Biochemist: The target is a helix-turn-helix transcriptional regulator from Neisseriaceae, possibly just one domain of it.

Its sequence is: MKINEKIKWIRERSGLSQEGMAEKLGLATSTYSKMEQGRINISLQRLEKIASILGMNTVDLLENGGHLVCLVSENNSSNYYGVSAELSAELERYKLMLQHKDELIEKQRELLEQQKRELAALNEIIALMKGRSS

The starting nanobody is: QVQLQESGGGLVQAGGSLRLSCAASGSDVRILVADWDRQAPGKQRELVATIMSHFRINYADSVKGRFTISRDNAKNTVYLQMNSLKPEDTAVYYCNAFIRSGGEGAGLYWGQGTQVTVSS

Here is the predicted structure of the unmutated complex.
Amino acid sequence: MKINEKIKWIRERSGLSQEGMAEKLGLATSTYSKMEQGRINISLQRLEKIASILGMNTVDLLENGGHLVCLVSENNSSNYYGVSAELSAELERYKLMLQHKDELIEKQRELLEQQKRELAALNEIIALMKGRSS
Amino acid sequence: QVQLQESGGGLVQAGGSLRLSCAASGSDVRILVADWDRQAPGKQRELVATIMSHFRINYADSVKGRFTISRDNAKNTVYLQMNSLKPEDTAVYYCNAFIRSGGEGAGLYWGQGTQVTVSS
């Protein structure tokens, strides 16, 4: 699945318009629309901003599975062939750290949602008590 | 190999309730974004509800206040609770999800659909 197709599908589900995305990116709406259509390329820097706006990891938006693309990108500008064992281990460590942070964020959001439900329940009780007093 | 499986459809009287489930199977999978859409006979497919990994939730106007989308990350399952069902809710309901898998990165998957029929 191509990057532009992933972005479009996720943006539509996030409730953001192309105009809304373009505004957050500092782009004309027509320019952003062409990115989603695959008519213009999306730089890595711009992809990182898009991922941040959508609440996604950049790696999940990459076409070729983020692990392999990262390894290729680090090798492609030099005569160096392959990735050292130390560099490969470092990349895996960063991948695991990102996954762990995503999990922590999700747990924090679940806790916040539970607290909101508890507050809503308490507010309902308070409203009933005020209704009785009136 | 990631697969989505819907369940919970069936026949129900108007005013009744159903709960649809959409389970992702596969090695080391995580649902990042999910939706439910539906298609009634002779009509275009309609987005019903969406849920993102950060709990951003959106509903179509036709179902607001009656339907609730939720997720259970431990079970890799997304739910659609449908209350106060009307005959016009009769459709095939589809689950779609953007899913990270451990070996393949993240991709979009579609369920095969489950029939919901609301009798008057």

Where is the site?

Structural biologist: Mainly on the target helices bearing Lys6, Trp9, Ile10, Arg13, Ser14 and Asp60, and on nearby loops. All structures and binding changes here are computed, and none is confirmed by measurement.

Biochemist: What is your estimate for binding with the nanobody replacements V33I, F98T and G102A?

Structural biologist: Much weaker, by this estimate. In CDR3, Phe98 lies against target Lys6, Trp9, Ile10, Met56 and Asp60. CDR1's Val33 meets target Trp9, Ile10 and Arg13, while Gly102 has no steady partner. No reliable pose emerges. Losing the aromatic ring is a plausible cause, though not an isolated one.

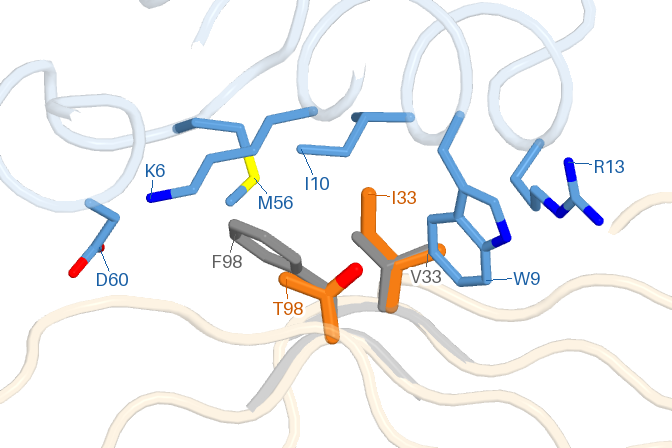
F98T and V33I overlaid on the earlier pose, old side chains gray and new orange, with target residues including Trp9 and Ile10 blue. Here and below, any dashes link polar atoms that lie close in one sampled model; only those that persist from model to model count as bonds in the text.

Biochemist: Would R56Q, F98P and R100K make a stronger or weaker candidate?

Structural biologist: Far weaker, the prediction suggests, with no dependable pose. Besides removing the ring, this alters CDR2's Arg56, which rests on target Ser14, and CDR3's Arg100, which forms salt bridges with target Asp60 and Asp102. Lysine keeps the charge, but proline may distort the backbone.

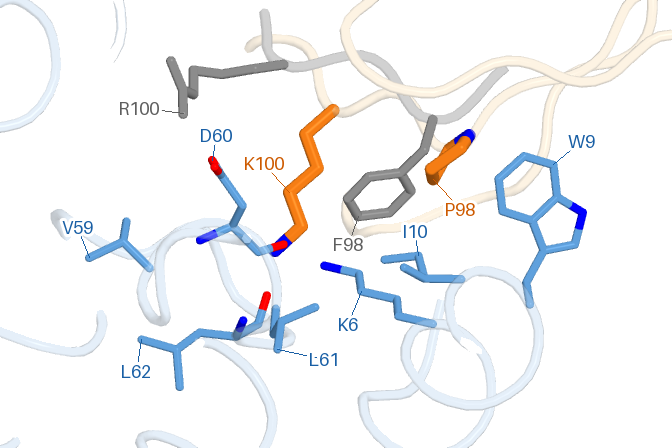
F98P and R100K on the earlier pose, near target Trp9 and Asp60.

Biochemist: Would you keep or drop H54R, F98I and R100N?

Structural biologist: Drop them; predicted binding suffers badly. CDR2's His54 only grazes target Gly55, so I suspect the missing ring and Arg100 charge. The variant cannot be placed confidently, even with a hydrophobic isoleucine at 98.

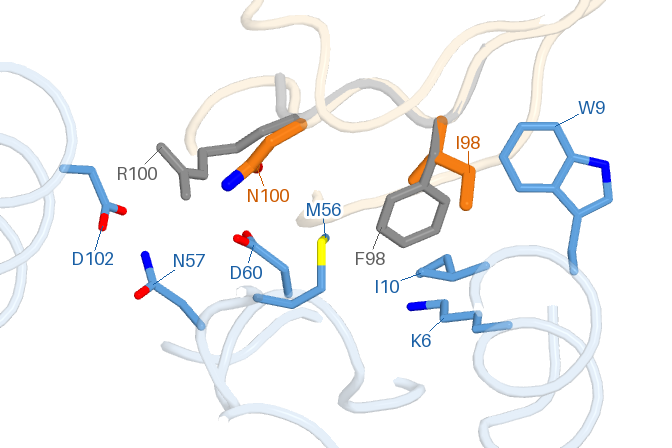
F98I and R100N on the earlier pose, near target Trp9, Asp60 and Asp102.

Biochemist: Do D28A, A97M and L108V strengthen, weaken or preserve binding?

Structural biologist: Strengthen it, by this estimate, making this variant the incumbent. In CDR1, Asp28 has no steady contact, whereas Ala28's backbone hydrogen-bonds to target Gln99. In CDR3, residue 97 still brushes target Trp9, and 108 still covers target Met1 and Trp9. Elsewhere, Arg100 reaches target Gln99, and Glu104 gains a backbone hydrogen bond with target Gly66. No single replacement can claim the credit.

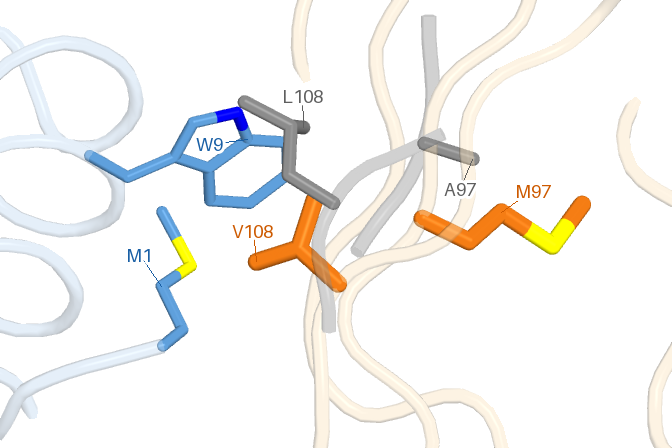
L108V and A97M beside target Met1 and Trp9.

Biochemist: Is G105P a stronger or weaker candidate?

Structural biologist: Neither; it is modelled as about equivalent, so the incumbent stays. CDR3's Gly105 skims target Glu63, Gly66 and Lys95. Proline settles against target Asn64, but the bond from Glu104 to target Gly66 disappears, perhaps cancelling the gain.

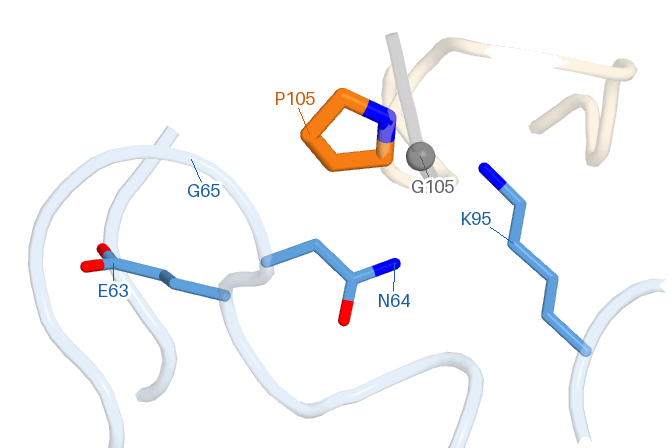
G105P near target Glu63, Asn64 and Lys95.

Biochemist: Keep or drop V29R, V33I and E104D?

Structural biologist: Drop them; computed binding suffers. Position 29, previously free, reaches target Gln99, and Ile33 adds contact with target Ile10 and Met56. However, Asp104 lacks the bond to target Gly66, Thr50 loses its hydrogen bond to target Arg13's backbone, and Arg100 stops leaning on target Gln99. Extra packing apparently does not repay those losses.

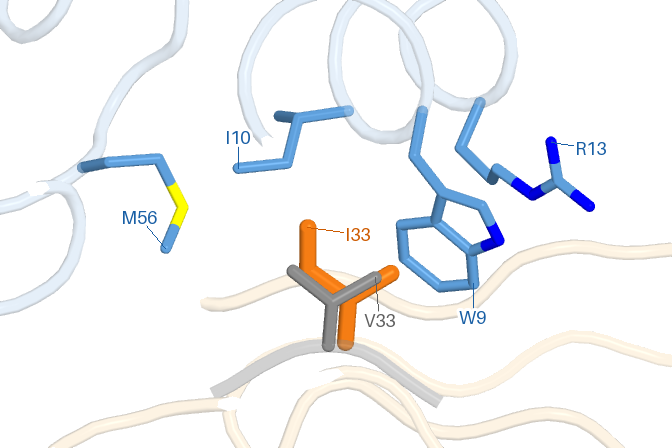
V33I among target Trp9, Ile10, Arg13 and Met56.

Biochemist: What is your estimate for N58I with A106G?

Structural biologist: Weaker binding, as predicted. At CDR2's Asn58, simple packing replaces a hydrogen bond to target Ser14's backbone. Residue 106 keeps its backbone bond to target Lys6 and trades one with target Glu63 for Asp60. Gly105 gains a bond to target Asn64, but the losses, including Arg100's salt bridge to target Asp102, may weigh more.

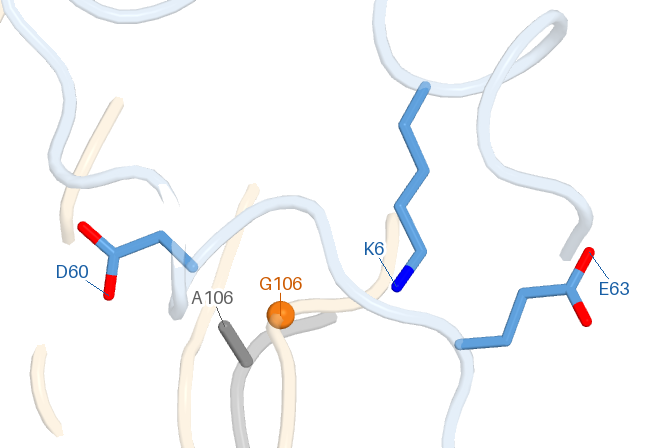
A106G near target Lys6, Asp60 and Glu63.

Biochemist: Would R56Y be stronger or weaker?

Structural biologist: Far weaker in the prediction, with no trustworthy pose. The incumbent's Arg56 only brushes target Ser14 and Ile53 through Gly55, so the contacts do not explain so large an effect.

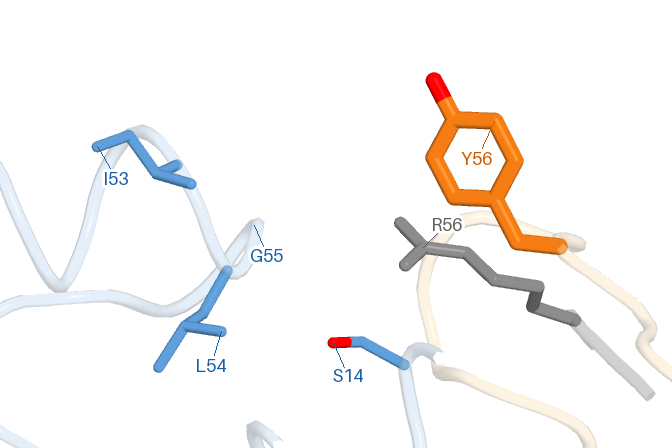
R56Y near target Ser14, Ile53, Leu54 and Gly55.

Biochemist: Would you keep V29L with D35R?

Structural biologist: Drop it; expected binding falls sharply, and no convincing pose remains. Val29 has no steady partner, but CDR1's Asp35 forms a salt bridge with target Arg13. Reversing that charge probably turns attraction into repulsion.

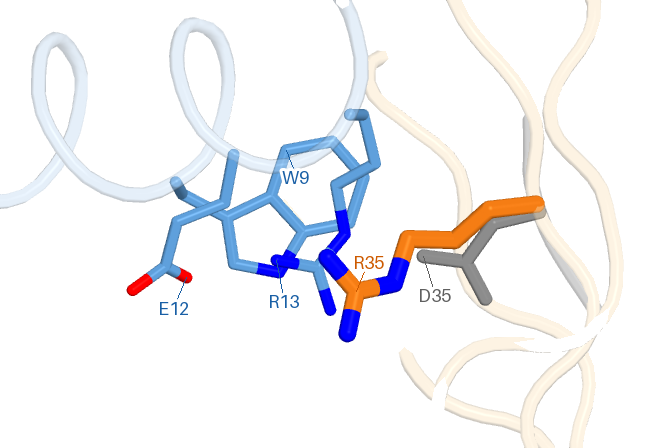
D35R on the earlier pose, near target Trp9, Glu12 and Arg13.

Biochemist: How do V29P, D35E and G102S affect binding?

Structural biologist: They weaken it, by this estimate. Glu35 keeps the salt bridge to target Arg13 and adds contact with target Trp9. Position 29 stays unengaged, and 102 loses only glancing contacts. The contacts offer no clear explanation.

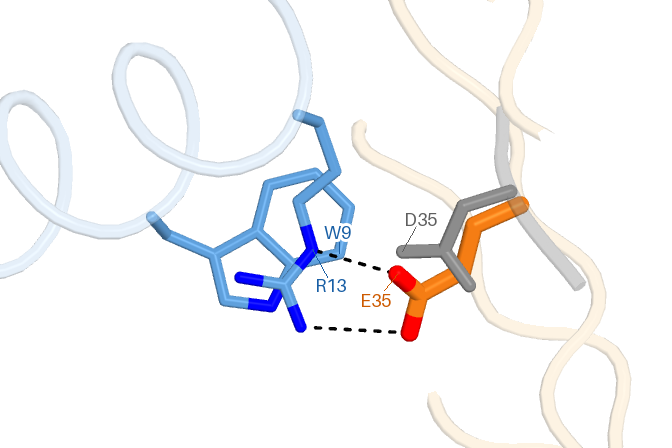
D35E beside target Trp9 and Arg13.

Biochemist: Stronger or weaker with V29D, V33Y and S53A?

Structural biologist: Much weaker, the modelling suggests, and the pose is uncertain. Val29 and Ser53 lack steady contacts, whereas Val33 sits against target Trp9 and Arg13. Tyrosine may be too bulky there.

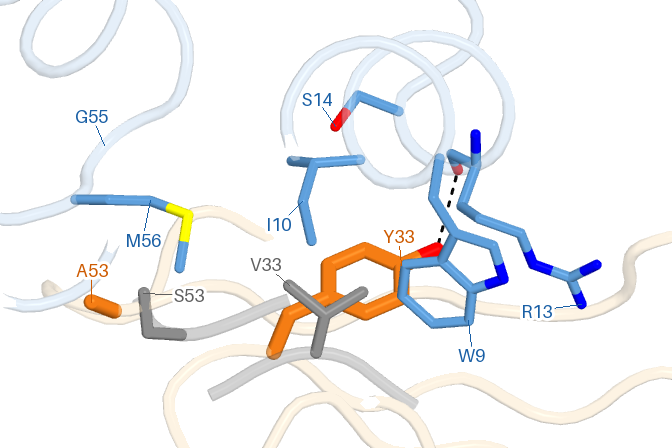
V33Y and S53A near target Trp9, Arg13 and Met56.

Biochemist: Keep or drop A28H, L32Y and F55Q?

Structural biologist: Drop them; predicted binding is far worse, without a reliable pose. Ala28's backbone bonds to target Gln99, Phe55 has no steady partner, and CDR1's Leu32 nestles against target Met56 and Asp60. Crowding by tyrosine is one possible cause.

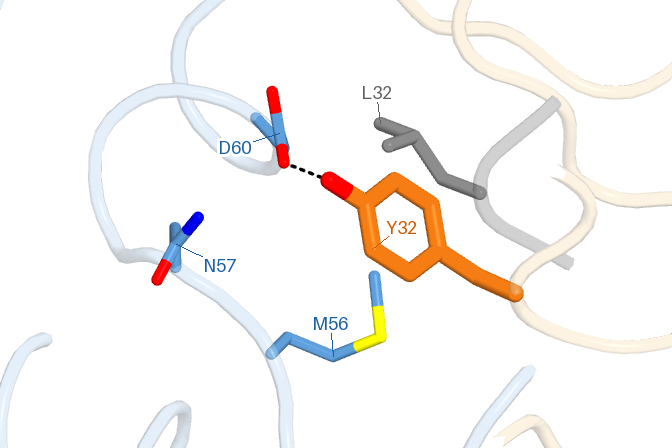
L32Y near target Met56, Asn57 and Asp60.

Biochemist: Your best estimate for F98N with R100Y?

Structural biologist: Greatly weakened binding, by this estimate, and no credible placement. The nanobody gives up both the ring against target Trp9 and Ile10 and the charge facing target Asp60 and Asp102. Either loss could matter.

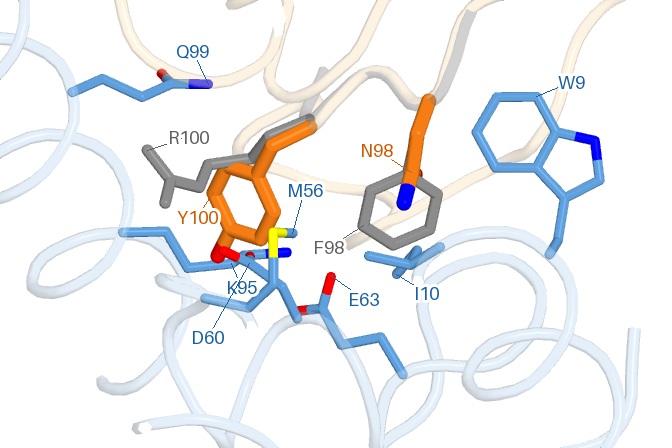
F98N and R100Y on the earlier pose, near target Trp9, Asp60 and Gln99.

Biochemist: Is F55L with R100D stronger or weaker?

Structural biologist: Weaker, as modelled. Leu55 finds target Arg109, and Asp100 pairs with target Lys95. But the arginine's salt bridges are gone, and Asp100 sits close to target Asp60, which also loses contact with binder Phe98. Repulsion between the acids probably contributes.

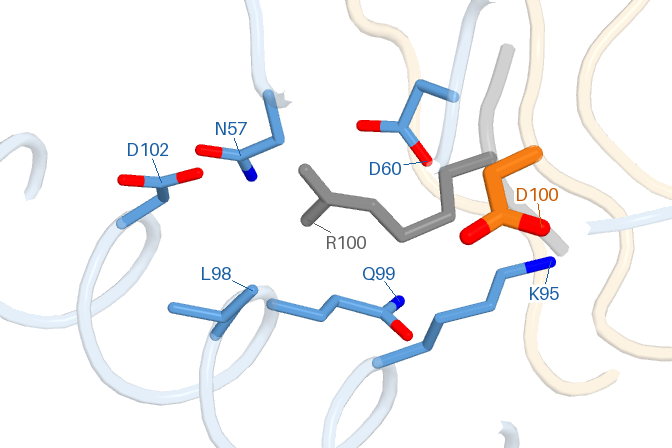
R100D near target Asp60, Lys95 and Asp102.

Biochemist: Would you keep or drop G107N?

Structural biologist: Keep it; predicted binding improves, and it becomes the incumbent. CDR3's Gly107 has no steady contact, while asparagine's amide hydrogen-bonds to target Met1's backbone. Val33 also gains contact with target Met56. Together these seem to outweigh losing Glu104's bond to target Gly66.

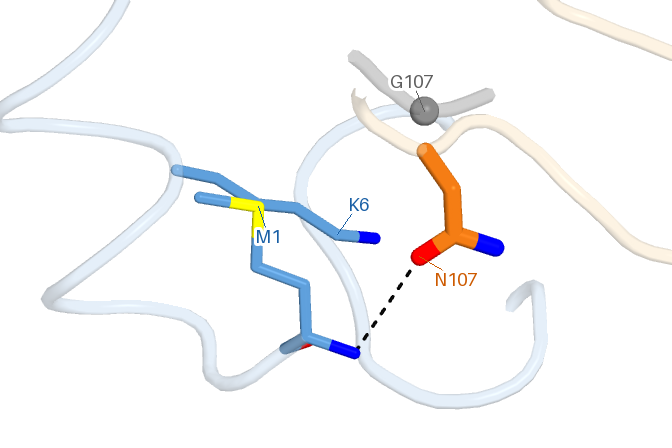
G107N beside target Met1 and Lys6.

Biochemist: Does M97A with G105P strengthen, weaken or preserve binding?

Structural biologist: Strengthens it, by this estimate, giving a new incumbent. Residue 97 grazes target Trp9 either way. Pro105 replaces glycine's faint contacts with packing against target Asp60 and Leu62 and a backbone bond to target Asn64. Ala106 gains a bond to target Asp60, although some contacts go, including Arg71's salt bridge to target Glu106. Proline may steady the loop, but it is neutral in the earlier variant, so any benefit may depend on binder Asn107 or Ala97.

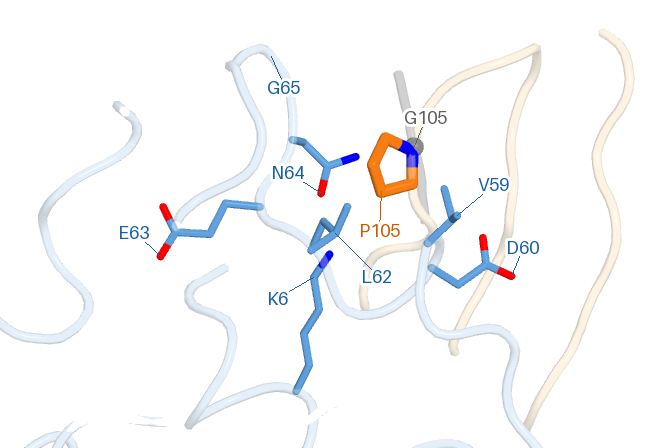
G105P near target Asp60, Leu62 and Asn64.

Biochemist: Stronger or weaker with M52D, E104P and A106G?

Structural biologist: Far weaker, the prediction says, with no settled pose. CDR2's Met52 rests on target Ser14, Glu104 makes only light contacts, and Ala106's backbone bonds to target Lys6 and Asp60. Burying a charge or reshaping CDR3 could be responsible.

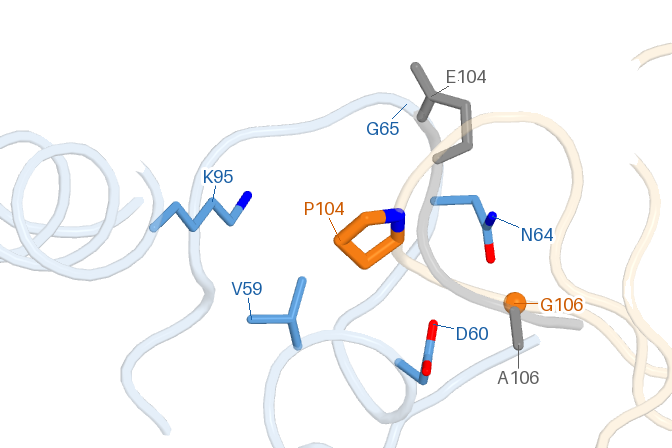
A106G and E104P on the earlier pose, near target Asp60 and Asn64.

Biochemist: Keep or drop M52Q?

Structural biologist: Either way; computed binding hardly shifts, so the incumbent stays. Glutamine leaves target Ser14, hydrogen-bonds to the backbones of target Leu54 and Gly55, and touches target Met56. Binder Asn58 loses its bond to target Arg13's backbone, perhaps evening the trade.

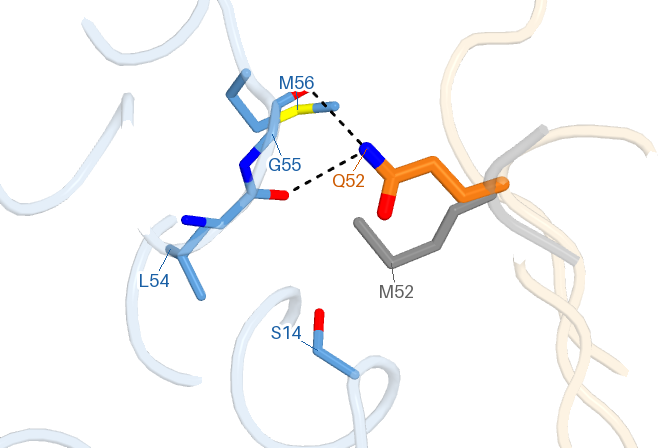
M52Q, with the old binder laid onto the new pose, near target Ser14, Leu54, Gly55 and Met56.

Biochemist: Which design is best overall?

Structural biologist: The one carrying D28A, G105P, G107N and L108V, with position 97 back to alanine. It is predicted to bind far better than the start, with moderate confidence in its interface.

Its sequence is: QVQLQESGGGLVQAGGSLRLSCAASGSAVRILVADWDRQAPGKQRELVATIMSHFRINYADSVKGRFTISRDNAKNTVYLQMNSLKPEDTAVYYCNAFIRSGGEPANVYWGQGTQVTVSS

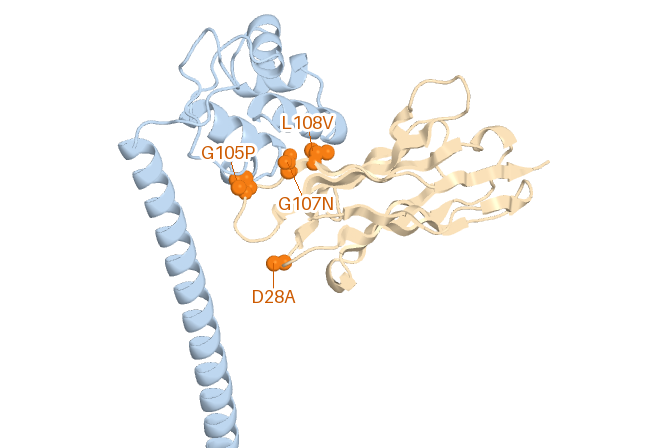
The final complex, target pale blue and binder pale orange, with side chains that differ from the start as orange spheres.

Biochemist: What does this target want from a binder?

Structural biologist: The predictions favor aromatic Phe98, with compact Val33 and Val108, around target Trp9, and Leu32 against target Asp60. They favor complementary charges: Asp35 facing target Arg13, and Arg100 facing target Asp60. Polar Thr50 and Asn58 hold target Arg13's backbone, while Pro105, Ala106 and Asn107 supply packing and hydrogen bonds around target Lys6, Asp60 and Asn64.

They disfavor tyrosine at binder position 56. Less certainly, since these replacements come in combinations, they disfavor losing Phe98, reversing the charge at 35 or 100, tyrosine at 32 or 33, and glycine at 106.